A tyrosine on one of the helices was the landmark of this site, with small nonpolar side chains beside it and a lysine-rich stretch of strand and loop nearby. The target was a DNA-binding protein from Bacteroidota, possibly a single domain of it, and the binder was a nanobody. None of these binders was made or assayed, so every structure and outcome here is a prediction.

Target: MKPFTFDQIPKLMGKLLDKMDHIESLLKSIGPRQKTEDQLFSVNEAAQFLNLSVATLYSKVSRNEIPVFKKGKRLYFSKSELTAWIESGKMLTNEELVKRQL

Starting nanobody: QVQLQESGGGLVQAGGSLRLSCAASGSNVEDNMITWYRQAPGKQREWVATMIDDDDLEYASSVEGRFTLSRDNAKNTVYLQMNSLKPEDTAVYYCNLFDDFGQYWGQGTQVTVSS

Co-folded model of the target and the binder:
Amino acid sequence: MKPFTFDQIPKLMGKLLDKMDHIESLLKSIGPRQKTEDQLFSVNEAAQFLNLSVATLYSKVSRNEIPVFKKGKRLYFSKSELTAWIESGKMLTNEELVKRQL
Amino acid sequence: QVQLQESGGGLVQAGGSLRLSCAASGSNVEDNMITWYRQAPGKQREWVATMIDDDDLEYASSVEGRFTLSRDNAKNTVYLQMNSLKPEDTAVYYCNLFDDFGQYWGQGTQVTVSS
């Protein structure tokens, strides 16, 4: 006696399609929305991103004024950390300052 | 401990040449990023040149074509050859070694270029 008969194929195919639909849904919910991978910049790319000269960027690194990674012989800069670093220098409007005191 | 010792500074006439040396101990110049900075009186420290590797050298625009980086790995030493010196090059020159743990500095060597 065989465990799988011809009569079982339509039901099994339906279950397979259901599983594929579920997997597809999971990939759509994870893949596009979870592509928040940080980008690493070289010194030249970071300077360009920040609209600074390379000389200014090296000077800031020398003073520990900017987030940076050193690995091997090269410097790397996280785009997300550089963005946060820019945002930490935000000058608040008078309206925003009043809101924070509450 | 990583230690850096700069040498080769001095007084020179405009148009002259000097060679600065940065001798390292406790870390290898071959394996790490080596940078020269300079600081004139009353000014912020400014970037001069970076050696990433023998074929990956970067220079500030103010010194490009006049200054040349080199190294001697057997002596664990990086050199800055400074040609066609100008009074604007007068500063204390600092060597910086950046390894995977942090930045290390020498005490600096004075370069004075008279007109």

Numbering runs sequentially along each chain, with no antibody scheme. That tyrosine, the target's Tyr58, was surrounded by the nanobody's Tyr37, Trp47, Thr50 and Glu58. Acidic residues in CDR2 and CDR3 met the target's Lys70, Lys73 and Arg74, while Phe98 of CDR3 lay on a largely nonpolar patch. Each candidate carried swaps in the nanobody and was compared with the template, meaning the best design so far.

The first candidate combined Asp31Asn in CDR1 with Asp53Gln in CDR2. Asp31 had only grazed the target's Gly72 and Lys73, whereas Asp53 had formed a salt bridge with Lys73. Predicted binding was weaker, and no reliable pose emerged. Removing negative charge beside a basic loop probably hurt, though this pair could not show which swap mattered.

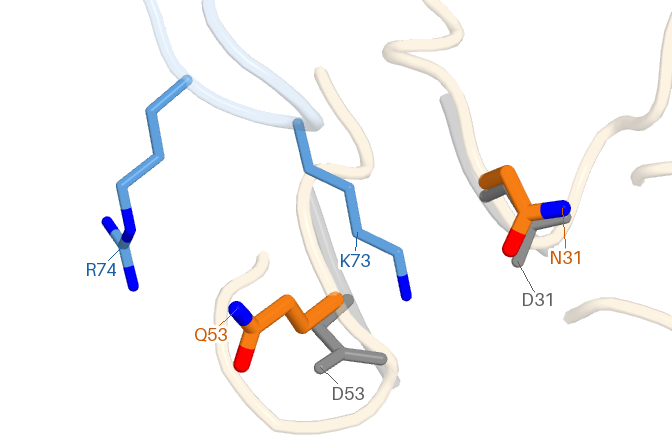
Asp53Gln and Asp31Asn near the target's Lys73 and Arg74, with old side chains in gray, new ones in orange and target residues in blue. The close-ups each come from a single predicted structure, whose polar contacts are dashed; the text goes by what most predictions agree on, which may be fewer bonds.

Asp99His and Gln103Thr both fell in CDR3. Asp99 had brushed the target's Lys70, and Gln103 had hydrogen-bonded to Asn64 and the backbone of Val61. By the model, this candidate was less likely to bind. Its placement was uncertain, but threonine may have been too short to make the glutamine's bonds.

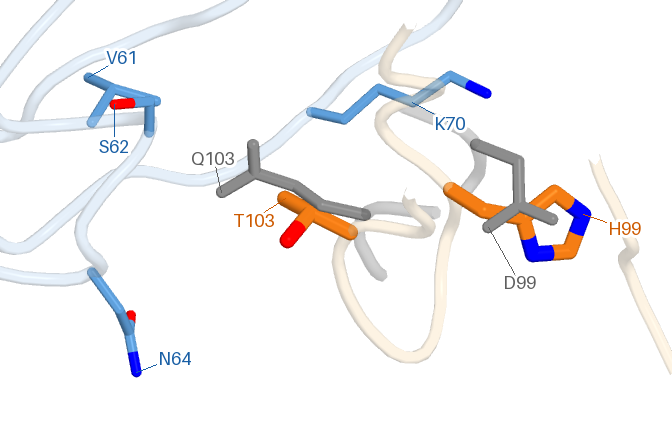
Gln103Thr and Asp99His with the target's Val61, Ser62, Asn64 and Lys70.

In CDR2, Thr50Ile changed a residue resting against the target's Tyr58, and Asp56Leu changed the salt-bridge partner of its Arg74. Predicted binding weakened. Ile50 still leaned on the tyrosine, but Leu56 hardly reached Arg74. The nanobody's Met33 picked up Lys70 and Lys73, while its Trp47 left Val54 and its Ile52 left Arg74. The missing charge pair was a plausible cause.

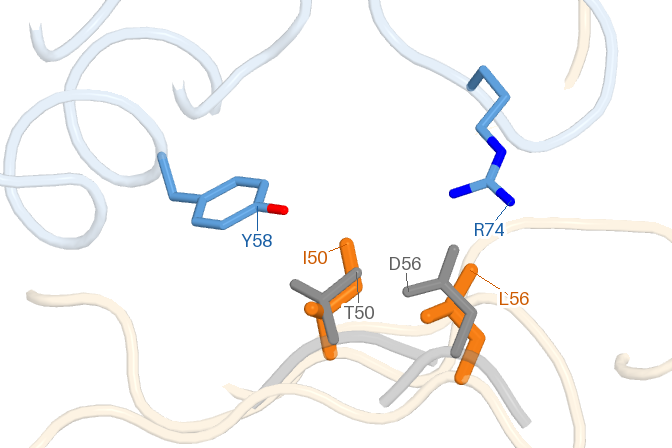
Thr50Ile and Asp56Leu beside the target's Tyr58 and Arg74.

Next came Thr50Ser, at the contact with the target's Tyr58, together with Asp53Trp, at the salt bridge to Lys73. The model made this candidate far less likely to bind and could not settle on a pose. Serine offered the ring less surface, and tryptophan put bulk where a charge had been; either could have contributed.

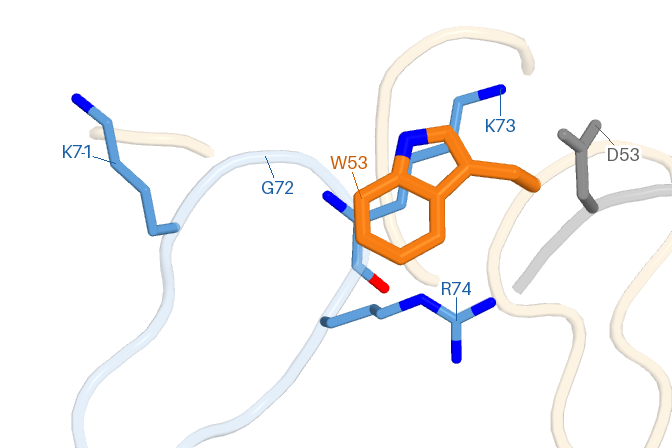
Asp53Trp, overlaid on the template's pose, with the target's Lys71, Gly72, Lys73 and Arg74.

Ile52Leu and Phe98Gln altered hydrophobic contacts. Ile52 had lain along the target's Lys73 and Arg74, and Phe98 against Val61, Lys70 and Leu75, with a backbone hydrogen bond to Lys70. The result was weaker predicted binding, without a trustworthy pose. A polar amide seemed a poor substitute for a ring among valine and leucine, although the swap at 52 may also have counted.

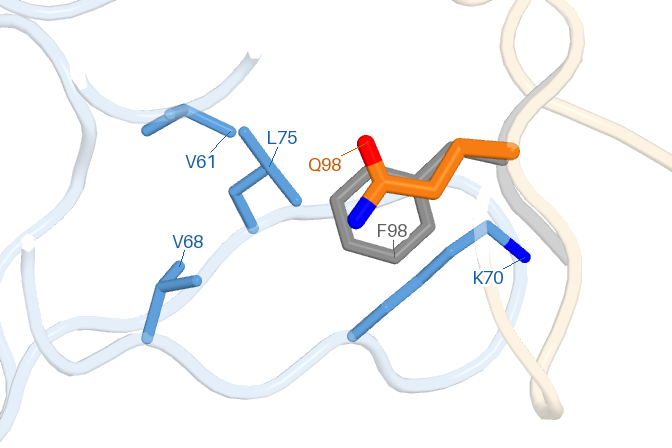
Phe98Gln among the target's Val61, Val68, Lys70 and Leu75.

Met33Phe replaced the CDR1 residue touching the target's Leu75, and Gln103Gly removed the side chain that bonded to Val61 and Asn64. Predicted binding was much weaker, and the complex could not be placed with confidence. A rigid ring may have crowded the space that methionine had filled, while glycine had no side chain to offer.

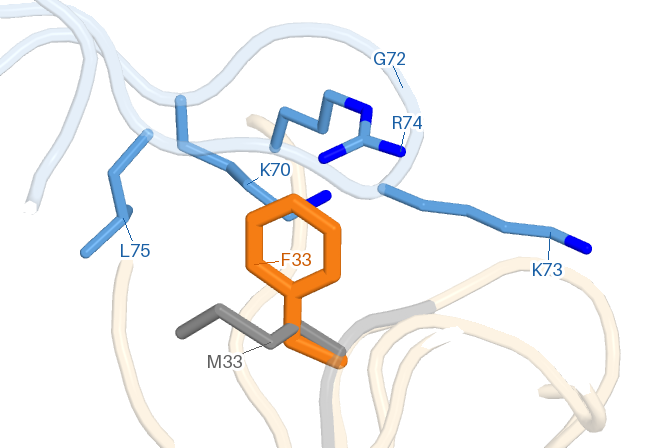
Met33Phe, overlaid on the template's pose, beside the target's Lys70, Gly72, Lys73, Arg74 and Leu75.

Asp53Gln was then tried alone, again at the salt bridge to the target's Lys73. This candidate was less likely to bind, by the model, and had no dependable pose. The swap was therefore enough to do harm without Asp31Asn, which suggested that the lysine needed a charged partner and that a neutral amide would not serve.

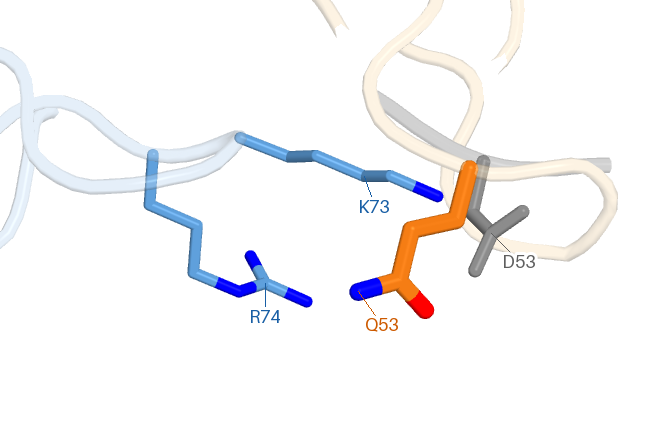
Asp53Gln near the target's Lys73 and Arg74.

Thr50Val and Glu58Asn changed neighbors of the target's Tyr58: the threonine had pressed on it, and the nanobody's glutamate had hydrogen-bonded to it. Predicted binding was essentially unchanged, and the template stayed. Val50 kept the contact, while Asn58 merely skimmed the target's Val54. Valine has nearly the shape of threonine, and the glutamate's bond appeared dispensable, unless the two effects canceled.

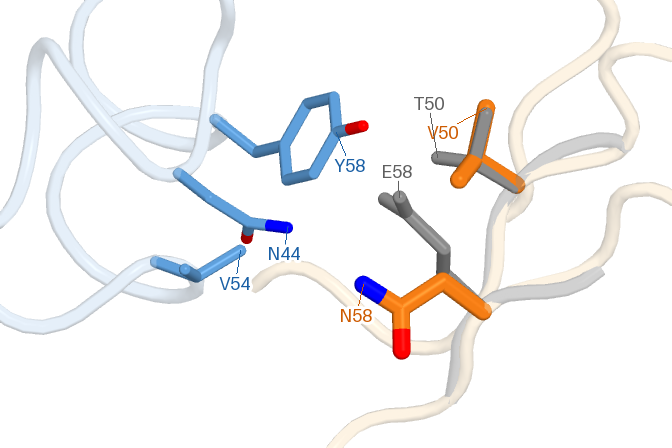
Thr50Val and Glu58Asn with the target's Asn44, Val54 and Tyr58.

Asn32Arg and Asp99Thr involved residues with only glancing contacts, both with the target's Lys70 and Asn32 also with Lys73. By the model, the candidate was much less likely to bind. No credible pose was found, but together the swaps made the nanobody more positive right beside these lysines, so repulsion was a reasonable suspect.

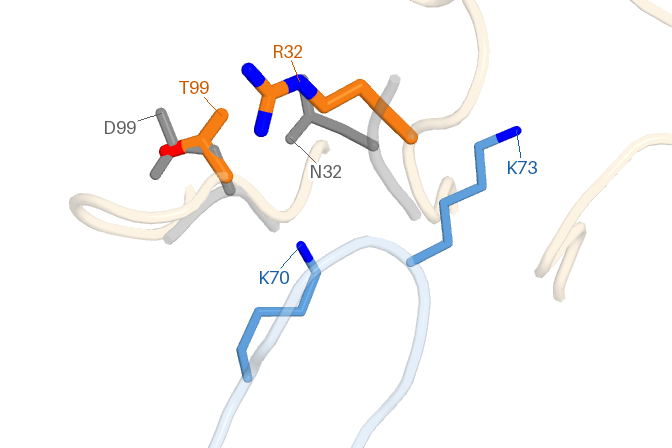
Asn32Arg and Asp99Thr, overlaid on the template's pose, near the target's Lys70 and Lys73.

Asn32His and Met33Pro sat side by side in CDR1, where the asparagine had lightly touched the target's Lys70 and Lys73 and the methionine had met Leu75. Predicted binding came out weaker, with the pose unresolved. Proline restricts the backbone and lacks an amide hydrogen, so it may have distorted the loop, though histidine could not be cleared.

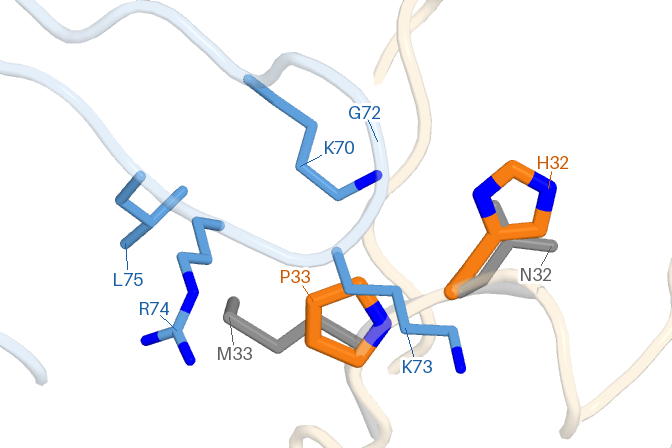
Met33Pro and Asn32His, overlaid on the template's pose, with the target's Lys70, Gly72, Lys73, Arg74 and Leu75.

Asp99Ile and Phe101Arg went into CDR3. Asp99 had been at the fringe of the target's Lys70, and Phe101 had made no consistent contact. Predicted binding was stronger, and this candidate became the template. Ile99 remained marginal, but Arg101 lay against the target's Phe69 and formed a salt bridge with Glu81. The nanobody's Asp100 traded its salt bridge to Lys70 for a bond between their backbones, its Asn32 hydrogen-bonded to that lysine, and its Phe98 reached Val68. Arginine suited an aromatic ring with an acid nearby, although neither swap was tried alone.

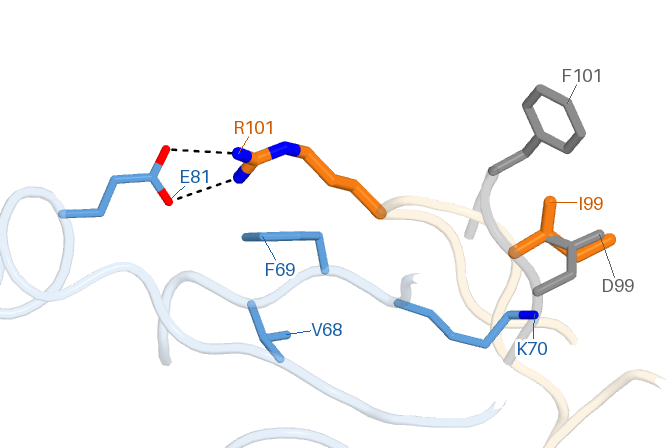
Phe101Arg and Asp99Ile, with the old binder overlaid on the new pose, near the target's Val68, Phe69, Lys70 and Glu81.

On this template, Asn32Gly and Asp100Lys changed residues that both hydrogen-bonded to the target's Lys70, Asp100 doing so backbone to backbone. The candidate was far less likely to bind, by the model, and lacked a convincing pose. A backbone bond can survive a change of side chain, so suspicion leaned toward the loss of Asn32 or the added flexibility of glycine.

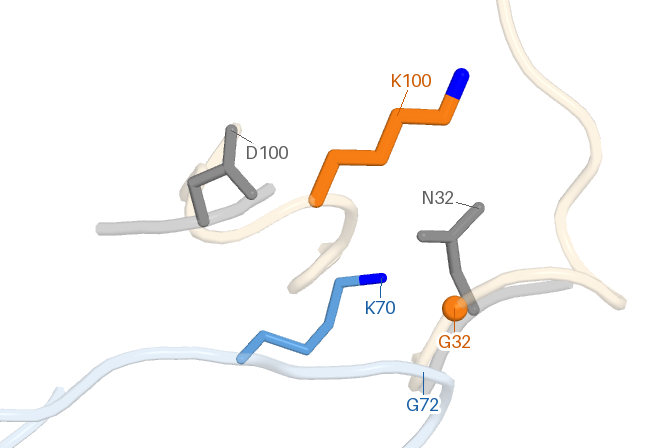
Asp100Lys and Asn32Gly, overlaid on the template's pose, beside the target's Lys70 and Gly72.

Phe98Met came with Arg101Trp. Phe98 had covered the target's Val61, Val68, Lys70 and Leu75, and Arg101 had engaged Phe69 and Glu81. Predicted binding was far weaker. Met98 retained only Lys70 and Leu75, Trp101 found no lasting partner, and the backbone bond from the nanobody's Asp100 disappeared. CDR3 had apparently lost both nonpolar coverage and a charge anchor.

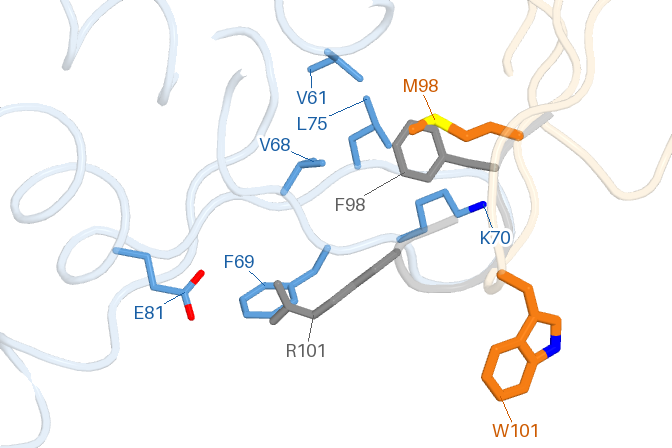
Phe98Met and Arg101Trp with the target's Val61, Val68, Phe69, Lys70, Leu75 and Glu81.

Asp56Asn, on its own, neutralized the residue paired with the target's Arg74. The model rated it less likely to bind. The pose shifted, and Asn56 lay against the target's Tyr58 instead. In CDR1, Asp31 gained contacts with the target's Lys70 and Gly72 and Met33 moved from Leu75 to Val61, while Glu30 and Asn32 lost their hydrogen bonds. Since asparagine is about the size of aspartate, the charge had probably helped hold the nanobody in register.

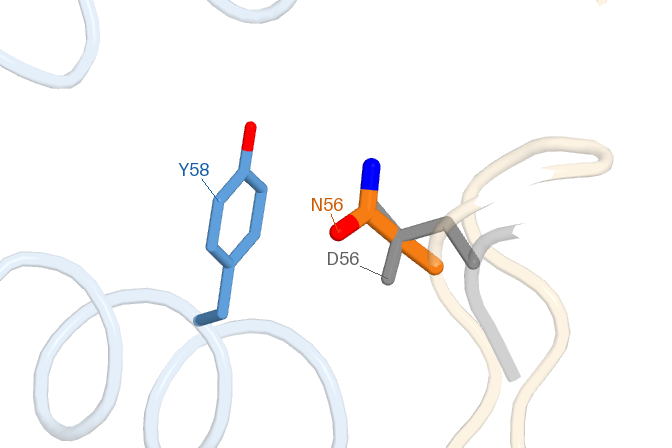
Asp56Asn, with the old binder overlaid on the new pose, next to the target's Tyr58.

Thr50Trp was paired with Gln103Thr, at the positions that had touched the target's Tyr58 and bonded to its Val61 and Asn64, respectively. Predicted binding was much weaker, and no firm pose resulted. Tryptophan may have been too large for the space beside the tyrosine, and threonine too short at 103.

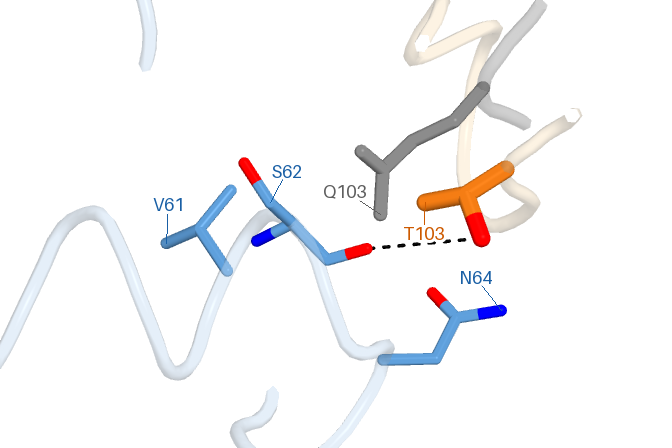
Gln103Thr near the target's Val61, Ser62 and Asn64.

Asp100Pro was a single swap at the residue whose backbone bonded to that of the target's Lys70. By the model, it was less likely to bind. Pro100 only brushed the lysine, and the neighboring Arg101 lost both Phe69 and Glu81. Proline cannot donate a backbone hydrogen bond, and it probably also bent the loop away from the target's strand.

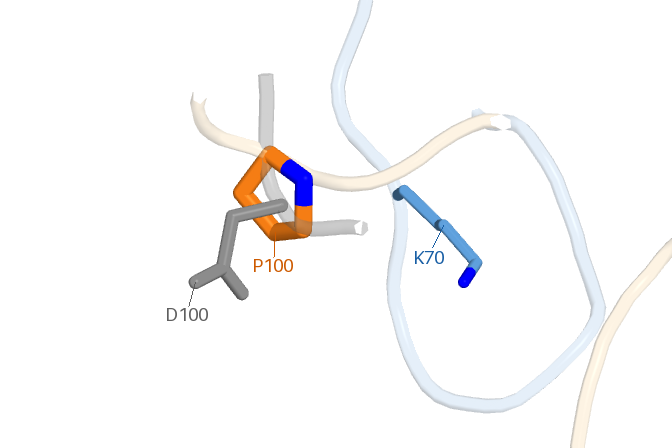
Asp100Pro, with the old binder overlaid on the new pose, beside the target's Lys70.

Asp56Glu lengthened the side chain that formed the salt bridge with the target's Arg74. Predicted binding was stronger, and the swap was carried into the template. Glu56 made the same salt bridge, so the contacts did not explain the gain, though the extra reach may have eased the geometry.

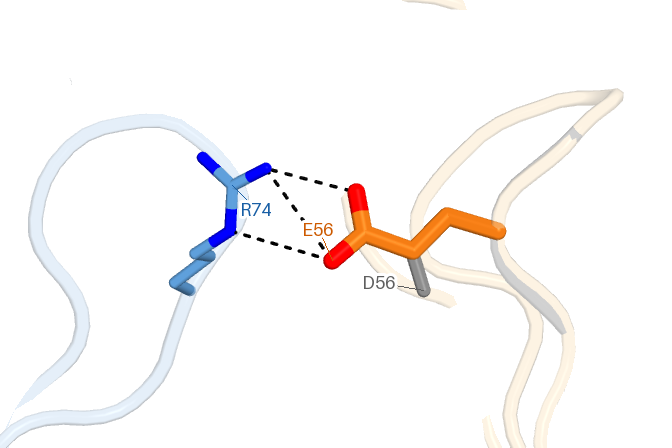
Asp56Glu, with the old binder overlaid on the new pose, beside the target's Arg74.

Met33Gln was combined with Asp100Lys. Met33 had by now been resting on the target's Arg74 and Leu75, and Asp100 had kept its backbone bond to Lys70. This candidate was far more likely to bind, by the model, and became the template. Gln33 still touched Leu75, but also hydrogen-bonded to Tyr58 and the backbone of Leu75, and its own backbone paired with that of Lys73. Lys100 preserved the bond to Lys70. The nanobody's Thr50 gained a hydrogen bond to Tyr58, while Trp47 and Phe98 lost their backbone bonds to Ser59 and Lys70. Glutamine plausibly satisfied polar groups that methionine could not, but the credit belonged to the pair. The result also made Asn32Gly the likelier culprit in the earlier candidate containing Lys100.

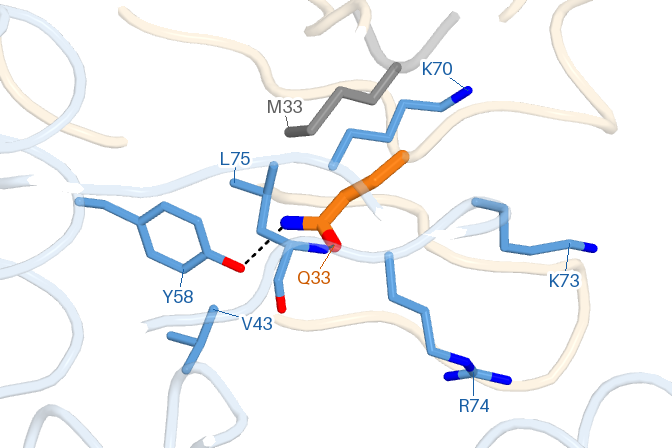
Met33Gln among the target's Val43, Tyr58, Lys70, Lys73, Arg74 and Leu75.

That candidate was the best overall, carrying Met33Gln, Asp56Glu, Asp99Ile, Asp100Lys and Phe101Arg. Its predicted binding was far stronger than that of the starting nanobody, and its interface was modeled with confidence.

Final nanobody: QVQLQESGGGLVQAGGSLRLSCAASGSNVEDNQITWYRQAPGKQREWVATMIDDDELEYASSVEGRFTLSRDNAKNTVYLQMNSLKPEDTAVYYCNLFIKRGQYWGQGTQVTVSS

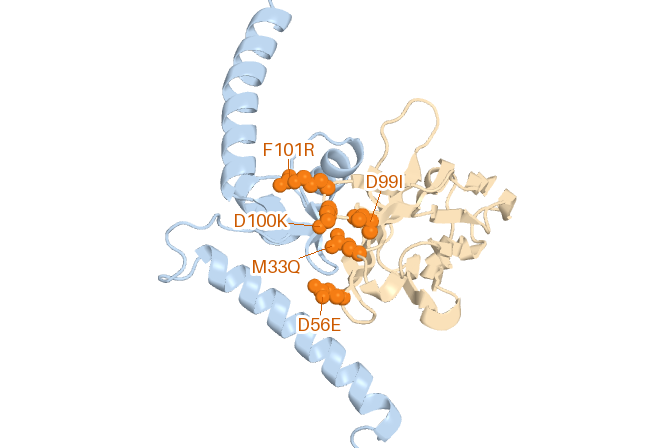
The whole final complex, with the target in pale blue, the nanobody in pale orange and the side chains that differ from the start as orange spheres.

The predictions favored surrounding the target's Tyr58 with the nanobody's aromatic Tyr37 and Trp47, a compact threonine or valine at 50, and a glutamine at 33 that could also bond to the target's backbone. They favored an acidic CDR2, with aspartate at 53 for the target's Lys73 and glutamate at 56 for Arg74. In the final model, the nanobody's Asp54 also paired with the target's Lys11, and its Asp55 and Glu56 with Lys19.

In CDR3, the favored arrangement was phenylalanine at 98 over the target's Val61, Val68 and Leu75, arginine at 101 for Phe69 and Glu81, and glutamine at 103 for Val61 and Asn64. Position 100 seemed to need a backbone free to bond with the target's Lys70 more than any particular charge, with the nanobody's Asn32 holding the same lysine. The clearest things to avoid were neutral replacements at 53 or 56 and proline at 100. On the less direct evidence of paired swaps, the predictions also argued against large rings at 33 or 50 and against replacing Asn32, Phe98, Arg101 or Gln103.